Client: This site on PqqD, the bacterial coenzyme PQQ synthesis protein D, mixes exposed strand backbone with greasy helical surface and acidic side chains. How does a nanobody satisfy all three?

Target: MNLELNTRIVRIADLMTTSVDKEIIIMNLAKNNYVALDDIGRRIWAILENPCRIDELCQQLSQEYKTDLAQVTADVLPFLNELQAEGLVCTADEV

Starting nanobody: QVQLQESGGGLVQAGGSLRLSCAASGSIAGADGVGWYRQAPGKQREFVAISRKGMSIYAGSVKGRFTISRDNAKNTVYLQMNSLEPEDTAVYYCNVQLGGRDYWGQGTQVTVSA

Folding the sequences together gives this model.
């Protein structure tokens, strides 16, 4: 399922995580795998502690990292789609 | 069209390490994911690891023993395998997901002796 820019998204609560060096490791018991998030992935994960619209997330990251909004959006959407496919984030049905 | 060539396989004793390499014939910078799968004799091909922008995903069976990485300047994907076990014996295949397509290498044999 593809996420859209006006979708609100939030990370799933109470996941088993640990930090190793510069990565956050998330245990995905449902799929019997684990996910390692690097620098930018860690920052997105932190922002998603609270529900956030995808376009607003991308605007924030564009400003924070001084990177073109179109490029940020192109990178962030596939990342969020994968987190959703792994069951690590969900949509918040809010306007 | 992308062609993939794996290397680095071989025979190793349990507890040992190997590093697999996968050289791509063209740019993989736009790939949705680059990864590794393996197939033991008589079994179905199974997922090992995949690297995507911002994250890497690993099968639970490799339990932090394997690390996927890439060198963009060389168009090469690596799999560092540590603390190898006999159950890791398989043909390892490189996979690149690009443009809605899956590209596969020919495979490299890894054999772990007890």
């Amino acid at each position: 399922m593809n996420l859209e820019l006006n979708t609100r998204i939030v990370r799933i609560a109470d996941l088993m995580t640990t930090s190793v060096d510069k990565e956050i490791i998330i245990m995905n018991l449902a799929k019997n795998n684990y996910v390692a998030l690097d620098d930018i992935g860690r920052r997105i994960w932190a922002i998603l502690e609270n529900p956030c619209r995808i376009d607003e997330l991308c605007q924030q990251l564009s400003q924070e990292y001084k990177t073109d909004l179109a490029q940020v959006t192109a990178d962030v959407l596939p990342f969020l789609n994968e987190l959703q496919a792994e069951g690590l984030v969900c949509t918040a049905d809010e306007v | 069209q992308v062609q993939l060539q794996e290397s680095g396989g071989g025979l190793v004793q349990a507890g040992g390490s190997l590093r697999l390499s996968c050289a791509a014939s063209g740019s993989i910078a736009g790939a949705d994911g680059v990864g590794w799968y393996r197939q033991a004799p008589g079994k179905q091909r199974e997922f090992v690891a995949i690297s995507r922008k911002g994250m890497s995903i690993y099968a639970g069976s490799v339990k932090g023993r394997f690390t996927i990485s890439r060198d963009n300047a060389k168009n090469t994907v690596y799999l560092q395998m540590n603390s190898l076990e006999p159950e890791d014996t398989a043909v390892y295949y490189c996979n690149v997901q690009l443009g809605g397509r899956d590209y596969w290498g020919q495979g490299t044999q890894v054999t772990v002796s007890a």

Consultant: Everything I say about structure and binding comes from computed predictions, not measurements. Numbering is sequential along each chain, not an antibody scheme. The binder's CDR2 runs along the target strand, hydrogen bonding backbone to backbone with Y34, A36 and D38. Binder R52 and K53 form salt bridges with target E82 and D75, while binder M55 and I57 lie between strand and helix.

Client: What do S56A and Y58W do in CDR2?

Consultant: This variant outperforms the start in silico and becomes the running best. Binder A56 keeps the backbone bond to target A36. W58 still holds target Y34, and its larger ring also reaches I25 and A36. The added nonpolar contact may help, but neither swap is tested alone.

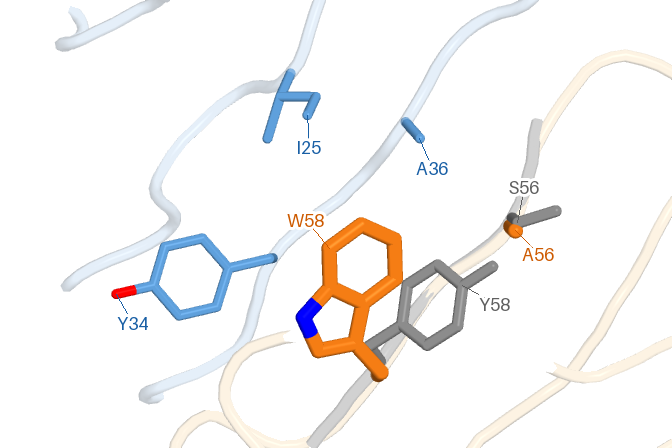
Y58W and S56A beside target I25, Y34 and A36, with old side chains gray, new ones orange and target residues blue. Only one of the repeated predictions is pictured each time, with dashes for its possible hydrogen bonds; only those that persist from model to model count as bonds in the text.

Client: And A56P?

Consultant: It ranks far lower, with no reliable placement on the target. Proline lacks an amide hydrogen and constrains the backbone, so it probably disrupts the pairing with target A36.

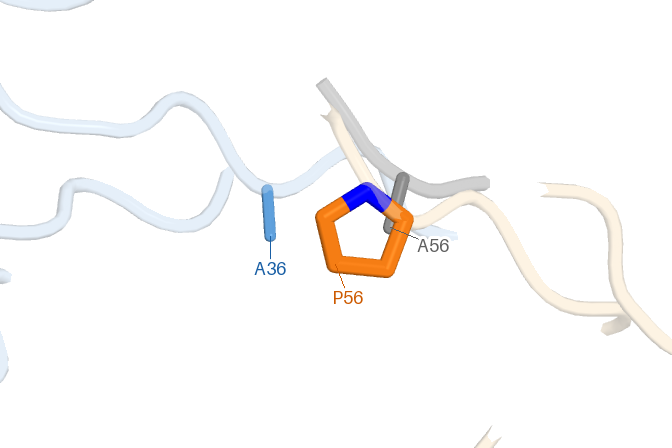
A56P laid onto the earlier design's pose, near target A36.

Client: What about K53R with I57L?

Consultant: The pair is predicted to weaken binding sharply, and the model cannot settle on a complex. Binder K53 pairs with target D75, and I57 touches N33, V35, E82 and E86. Both swaps look conservative, and I cannot separate their effects.

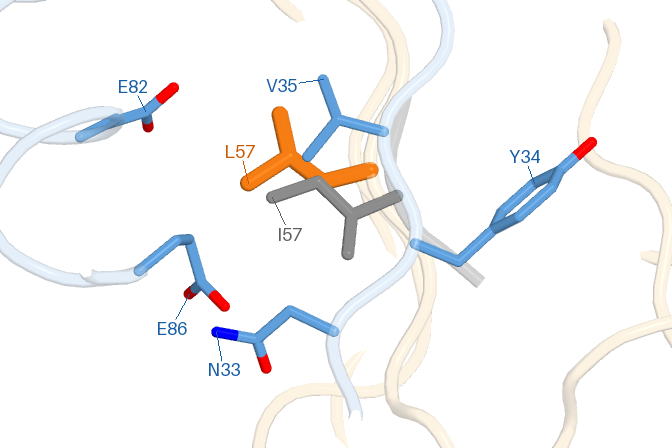
I57L near target N33, V35, E82 and E86.

Client: How does G54F fare?

Consultant: It is predicted to boost binding and becomes the running best. Glycine offers only a backbone bond to target D38. Phenylalanine keeps that and settles against target I40, I44, D75, V76 and F79, apparently filling a vacant, largely hydrophobic pocket between helices.

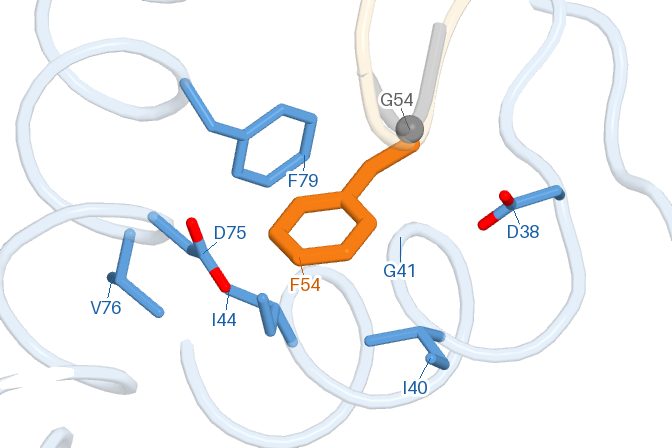
G54F among target D38, I40, I44, V76 and F79.

Client: Suppose we combine F54L and I57L?

Consultant: That underperforms the running best in silico. Binder L54 retains only target F79 and loses the D38 backbone bond, while L57 gives up N33 and E82. Either loss could be responsible.

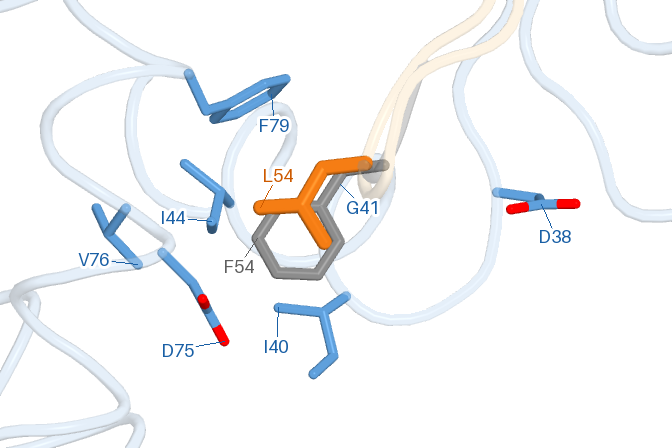
F54L among target D38, I40, I44 and F79.

Client: And R52G with F54S?

Consultant: By the model, this variant is much less likely to bind, and its position is uncertain. It removes both the charge facing target E82 and the ring in the pocket, so either or both may matter.

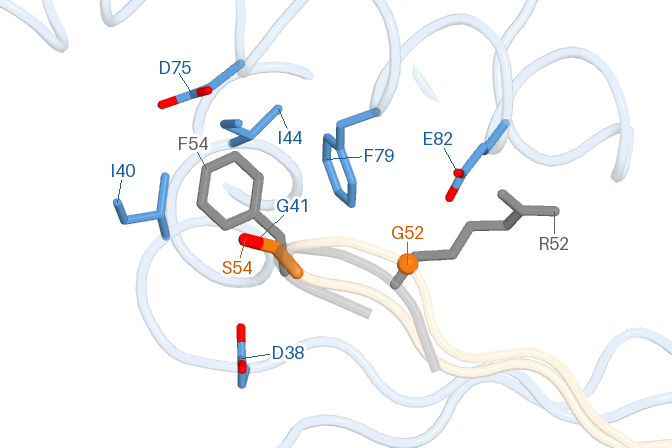
F54S and R52G near target D38, I40, F79 and E82.

Client: What happens with F54H and A59Y, at the end of CDR2?

Consultant: They rank lower. Binder H54 keeps the backbone bond and adds a hydrogen bond to target D38, but loses I44, D75 and V76. Y59 rests against target N32, which alanine only grazes. A smaller, polar ring may suit the pocket less, though the swaps are confounded.

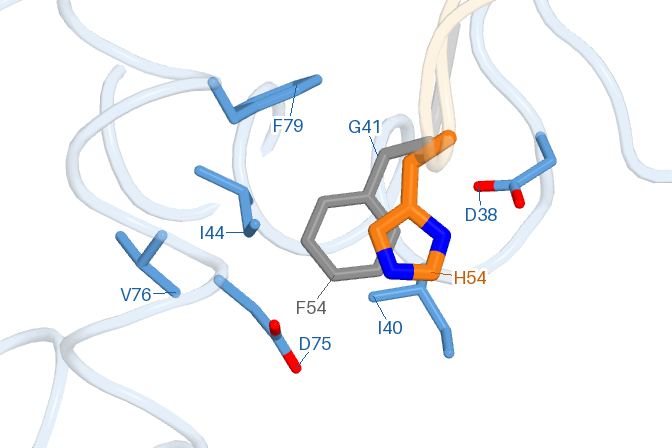
F54H among target D38, I40, I44 and V76.

Client: How about I57H alone?

Consultant: It is predicted to diminish binding greatly. Histidine touches target V35 and hydrogen bonds to E86, but loses N33 and E82. I infer that the new bond cannot repay placing a polar ring against nonpolar V35.

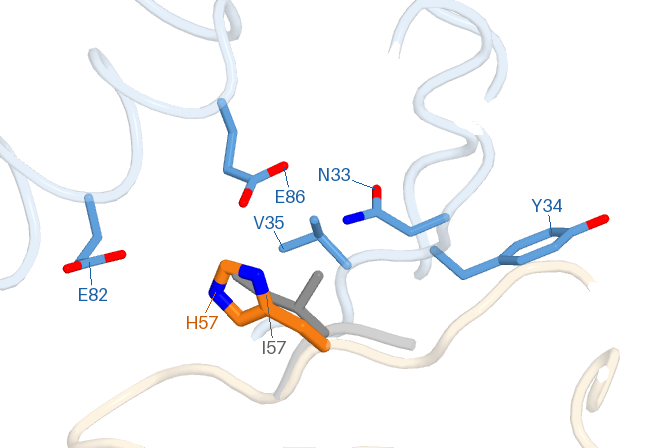
I57H near target N33, V35, E82 and E86.

Client: And K53R with F54M?

Consultant: They rank about level with the running best, which stays. Binder R53 preserves the salt bridge to target D75. M54 keeps the D38 backbone bond and reaches I40, D75 and F79, though not I44 or V76. Arginine seems tolerable here, which casts suspicion on I57L in their earlier pairing.

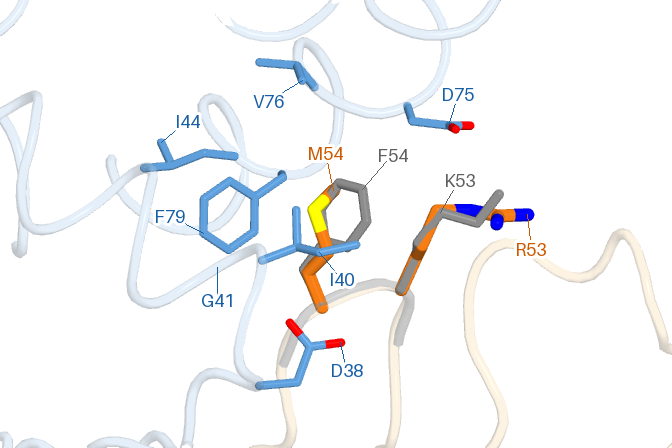
F54M and K53R near target D38, I40, D75 and F79.

Client: What do R52K and F54D give?

Consultant: A variant that underperforms badly in silico. Binder K52 still bridges to target E82, but D54 loses the backbone bond, leaves most of the pocket and brings negative charge close to target D38. Repulsion is a plausible cause, although lysine may contribute.

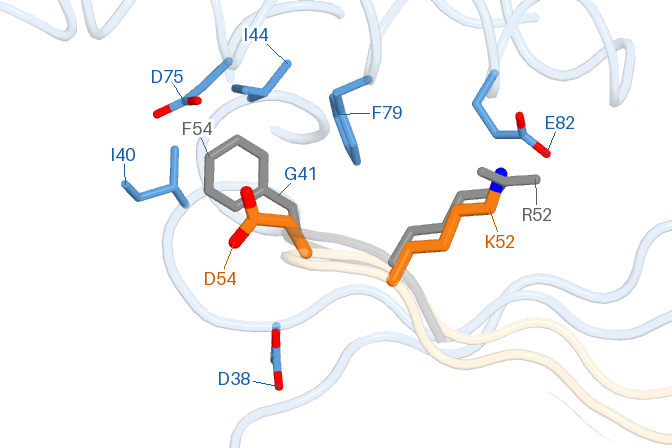
F54D and R52K near target D38, F79 and E82.

Client: And I57G?

Consultant: It ranks lower. Glycine only brushes target Y34 and V35, and binder R52 loses its salt bridge to E82. Isoleucine may both cover this surface and support the neighboring charge pair.

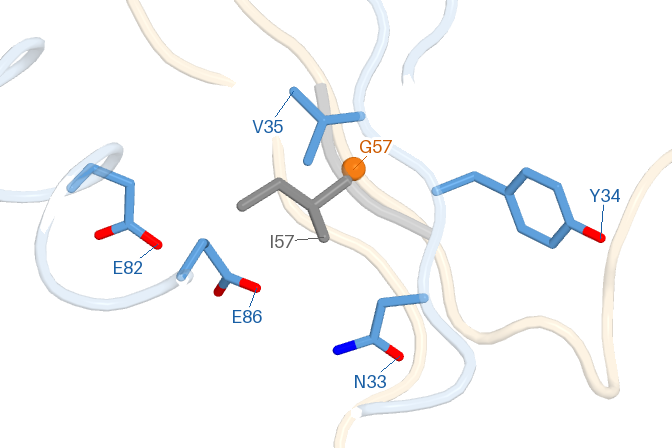
I57G near target Y34, V35 and E82.

Client: What about F54W with W58Y?

Consultant: Together they are predicted to strengthen binding, giving a new running best. Binder W54 keeps all of phenylalanine's contacts and also leans on target D38, while M55 regains L37 and L83. The restored Y58 holds target Y34 but releases A36. Fuller occupation of the pocket may explain the gain, but neither swap is isolated.

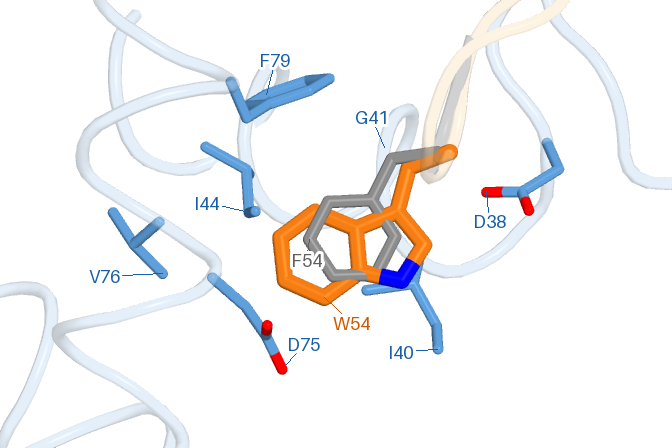
F54W among target D38, I40, I44, V76 and F79.

Client: How do M55S and A56S compare?

Consultant: By the model, that variant is less likely to bind. Binder S55 trades methionine's contacts with target V35, L37, F79, E82 and L83 for a hydrogen bond to E82. S56 keeps its backbone bond to A36, so I suspect the lost hydrophobic cover.

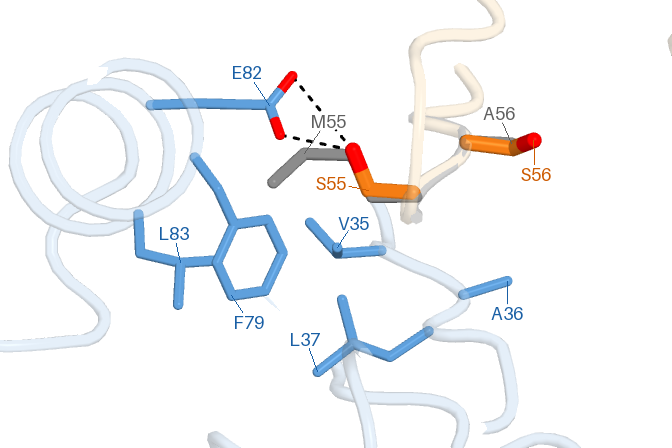
M55S and A56S near target V35, A36, F79, E82 and L83.

Client: And W54Y with I57W?

Consultant: Predicted binding is essentially unchanged, so the running best stands. Binder Y54 retains the pocket and the D38 backbone bond. W57 spreads onto target Y34, L83 and L88, while M55 loses L37 and L83. Gains and losses may cancel.

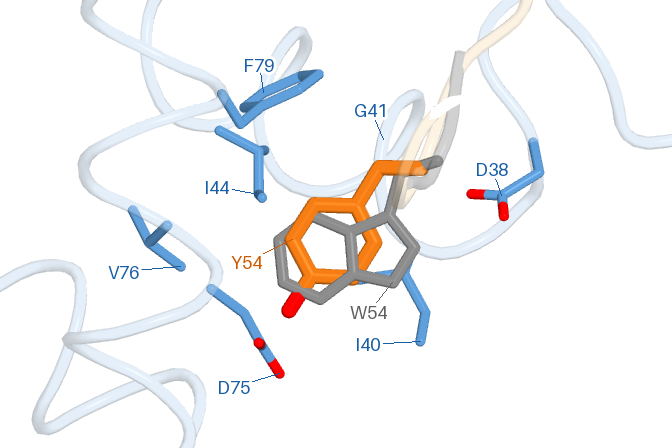
W54Y among target D38, I40, I44, V76 and F79.

Client: What does R52N do?

Consultant: It ranks far lower. Short, neutral asparagine hardly reaches target E82, so the salt bridge disappears. Binder W54 also loses its backbone bond to D38, suggesting that arginine helps seat the whole loop.

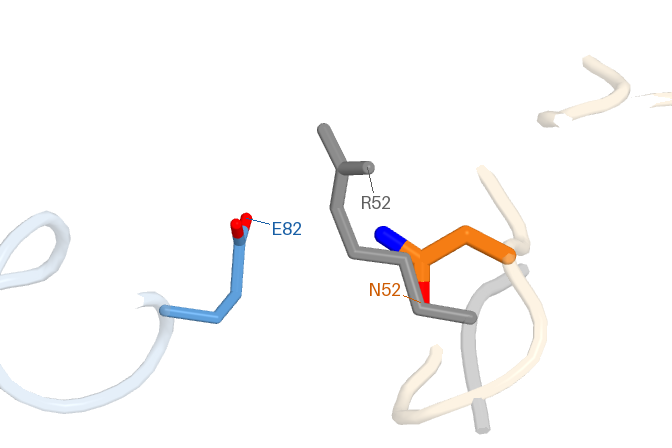
R52N near target E82.

Client: And A56V?

Consultant: It performs about equally in silico and is not kept. The backbone bond to target A36 persists with valine, as with serine and alanine, so this position seems to work through its main chain.

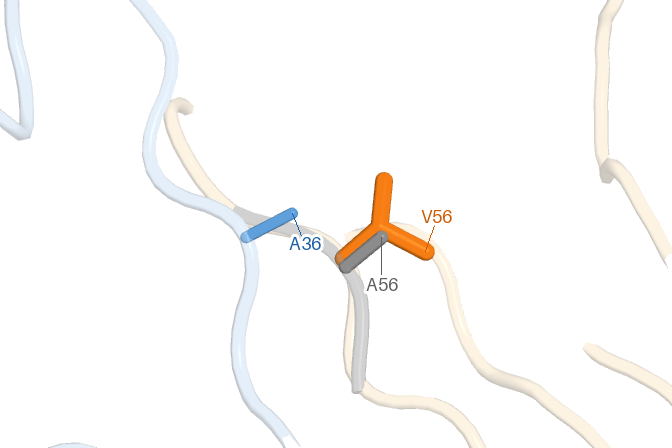
A56V beside target A36.

Client: What about R52I?

Consultant: It is predicted to weaken binding severely, and no dependable complex emerges. Isoleucine cannot replace the salt bridge to target E82, consistent with a need for positive charge there.

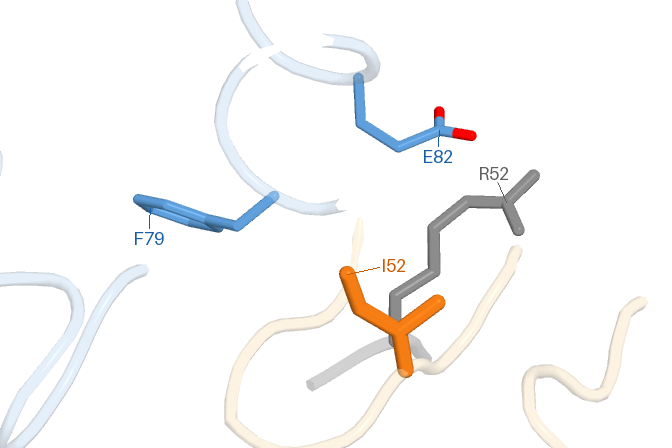
R52I near target F79 and E82.

Client: And W54V?

Consultant: That ranks far lower. Valine keeps only target F79 and loses the D38 backbone bond. Being hydrophobic seems insufficient without the reach to fill the pocket.

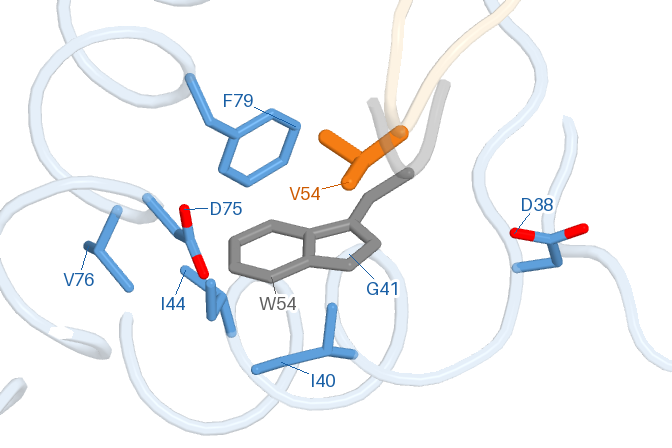
W54V among target D38, I40, I44, V76 and F79.

Client: Which design is best overall?

Consultant: The running best from F54W and W58Y, which far outperforms the start in silico and has a confidently predicted interface. Its net swaps are G54W and S56A.

Final nanobody: QVQLQESGGGLVQAGGSLRLSCAASGSIAGADGVGWYRQAPGKQREFVAISRKWMAIYAGSVKGRFTISRDNAKNTVYLQMNSLEPEDTAVYYCNVQLGGRDYWGQGTQVTVSA

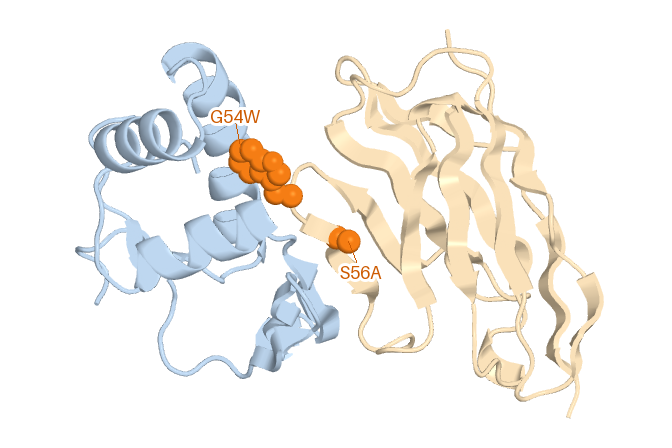
The final complex, with target pale blue, binder pale orange and side chains that differ from the start as orange spheres.

Client: So what does this target want?

Consultant: The predictions favor an unbroken backbone pairing with target Y34, A36 and D38, plus a large aromatic at binder position 54 for the pocket around I40, I44, V76 and F79. Tryptophan features in the best design, though methionine also appears workable. They favor arginine at binder 52 for target E82, a positive charge at 53 for D75, hydrophobic methionine and isoleucine at 55 and 57 over V35, and an aromatic at 58 against Y34. Position 56 accepts alanine or valine.

Avoid proline at binder 56, neutral residues at 52, valine at 54, and histidine or glycine at 57. Paired swaps also caution against leucine at 54 or 57, small polar or acidic residues at 54, and serine at 55.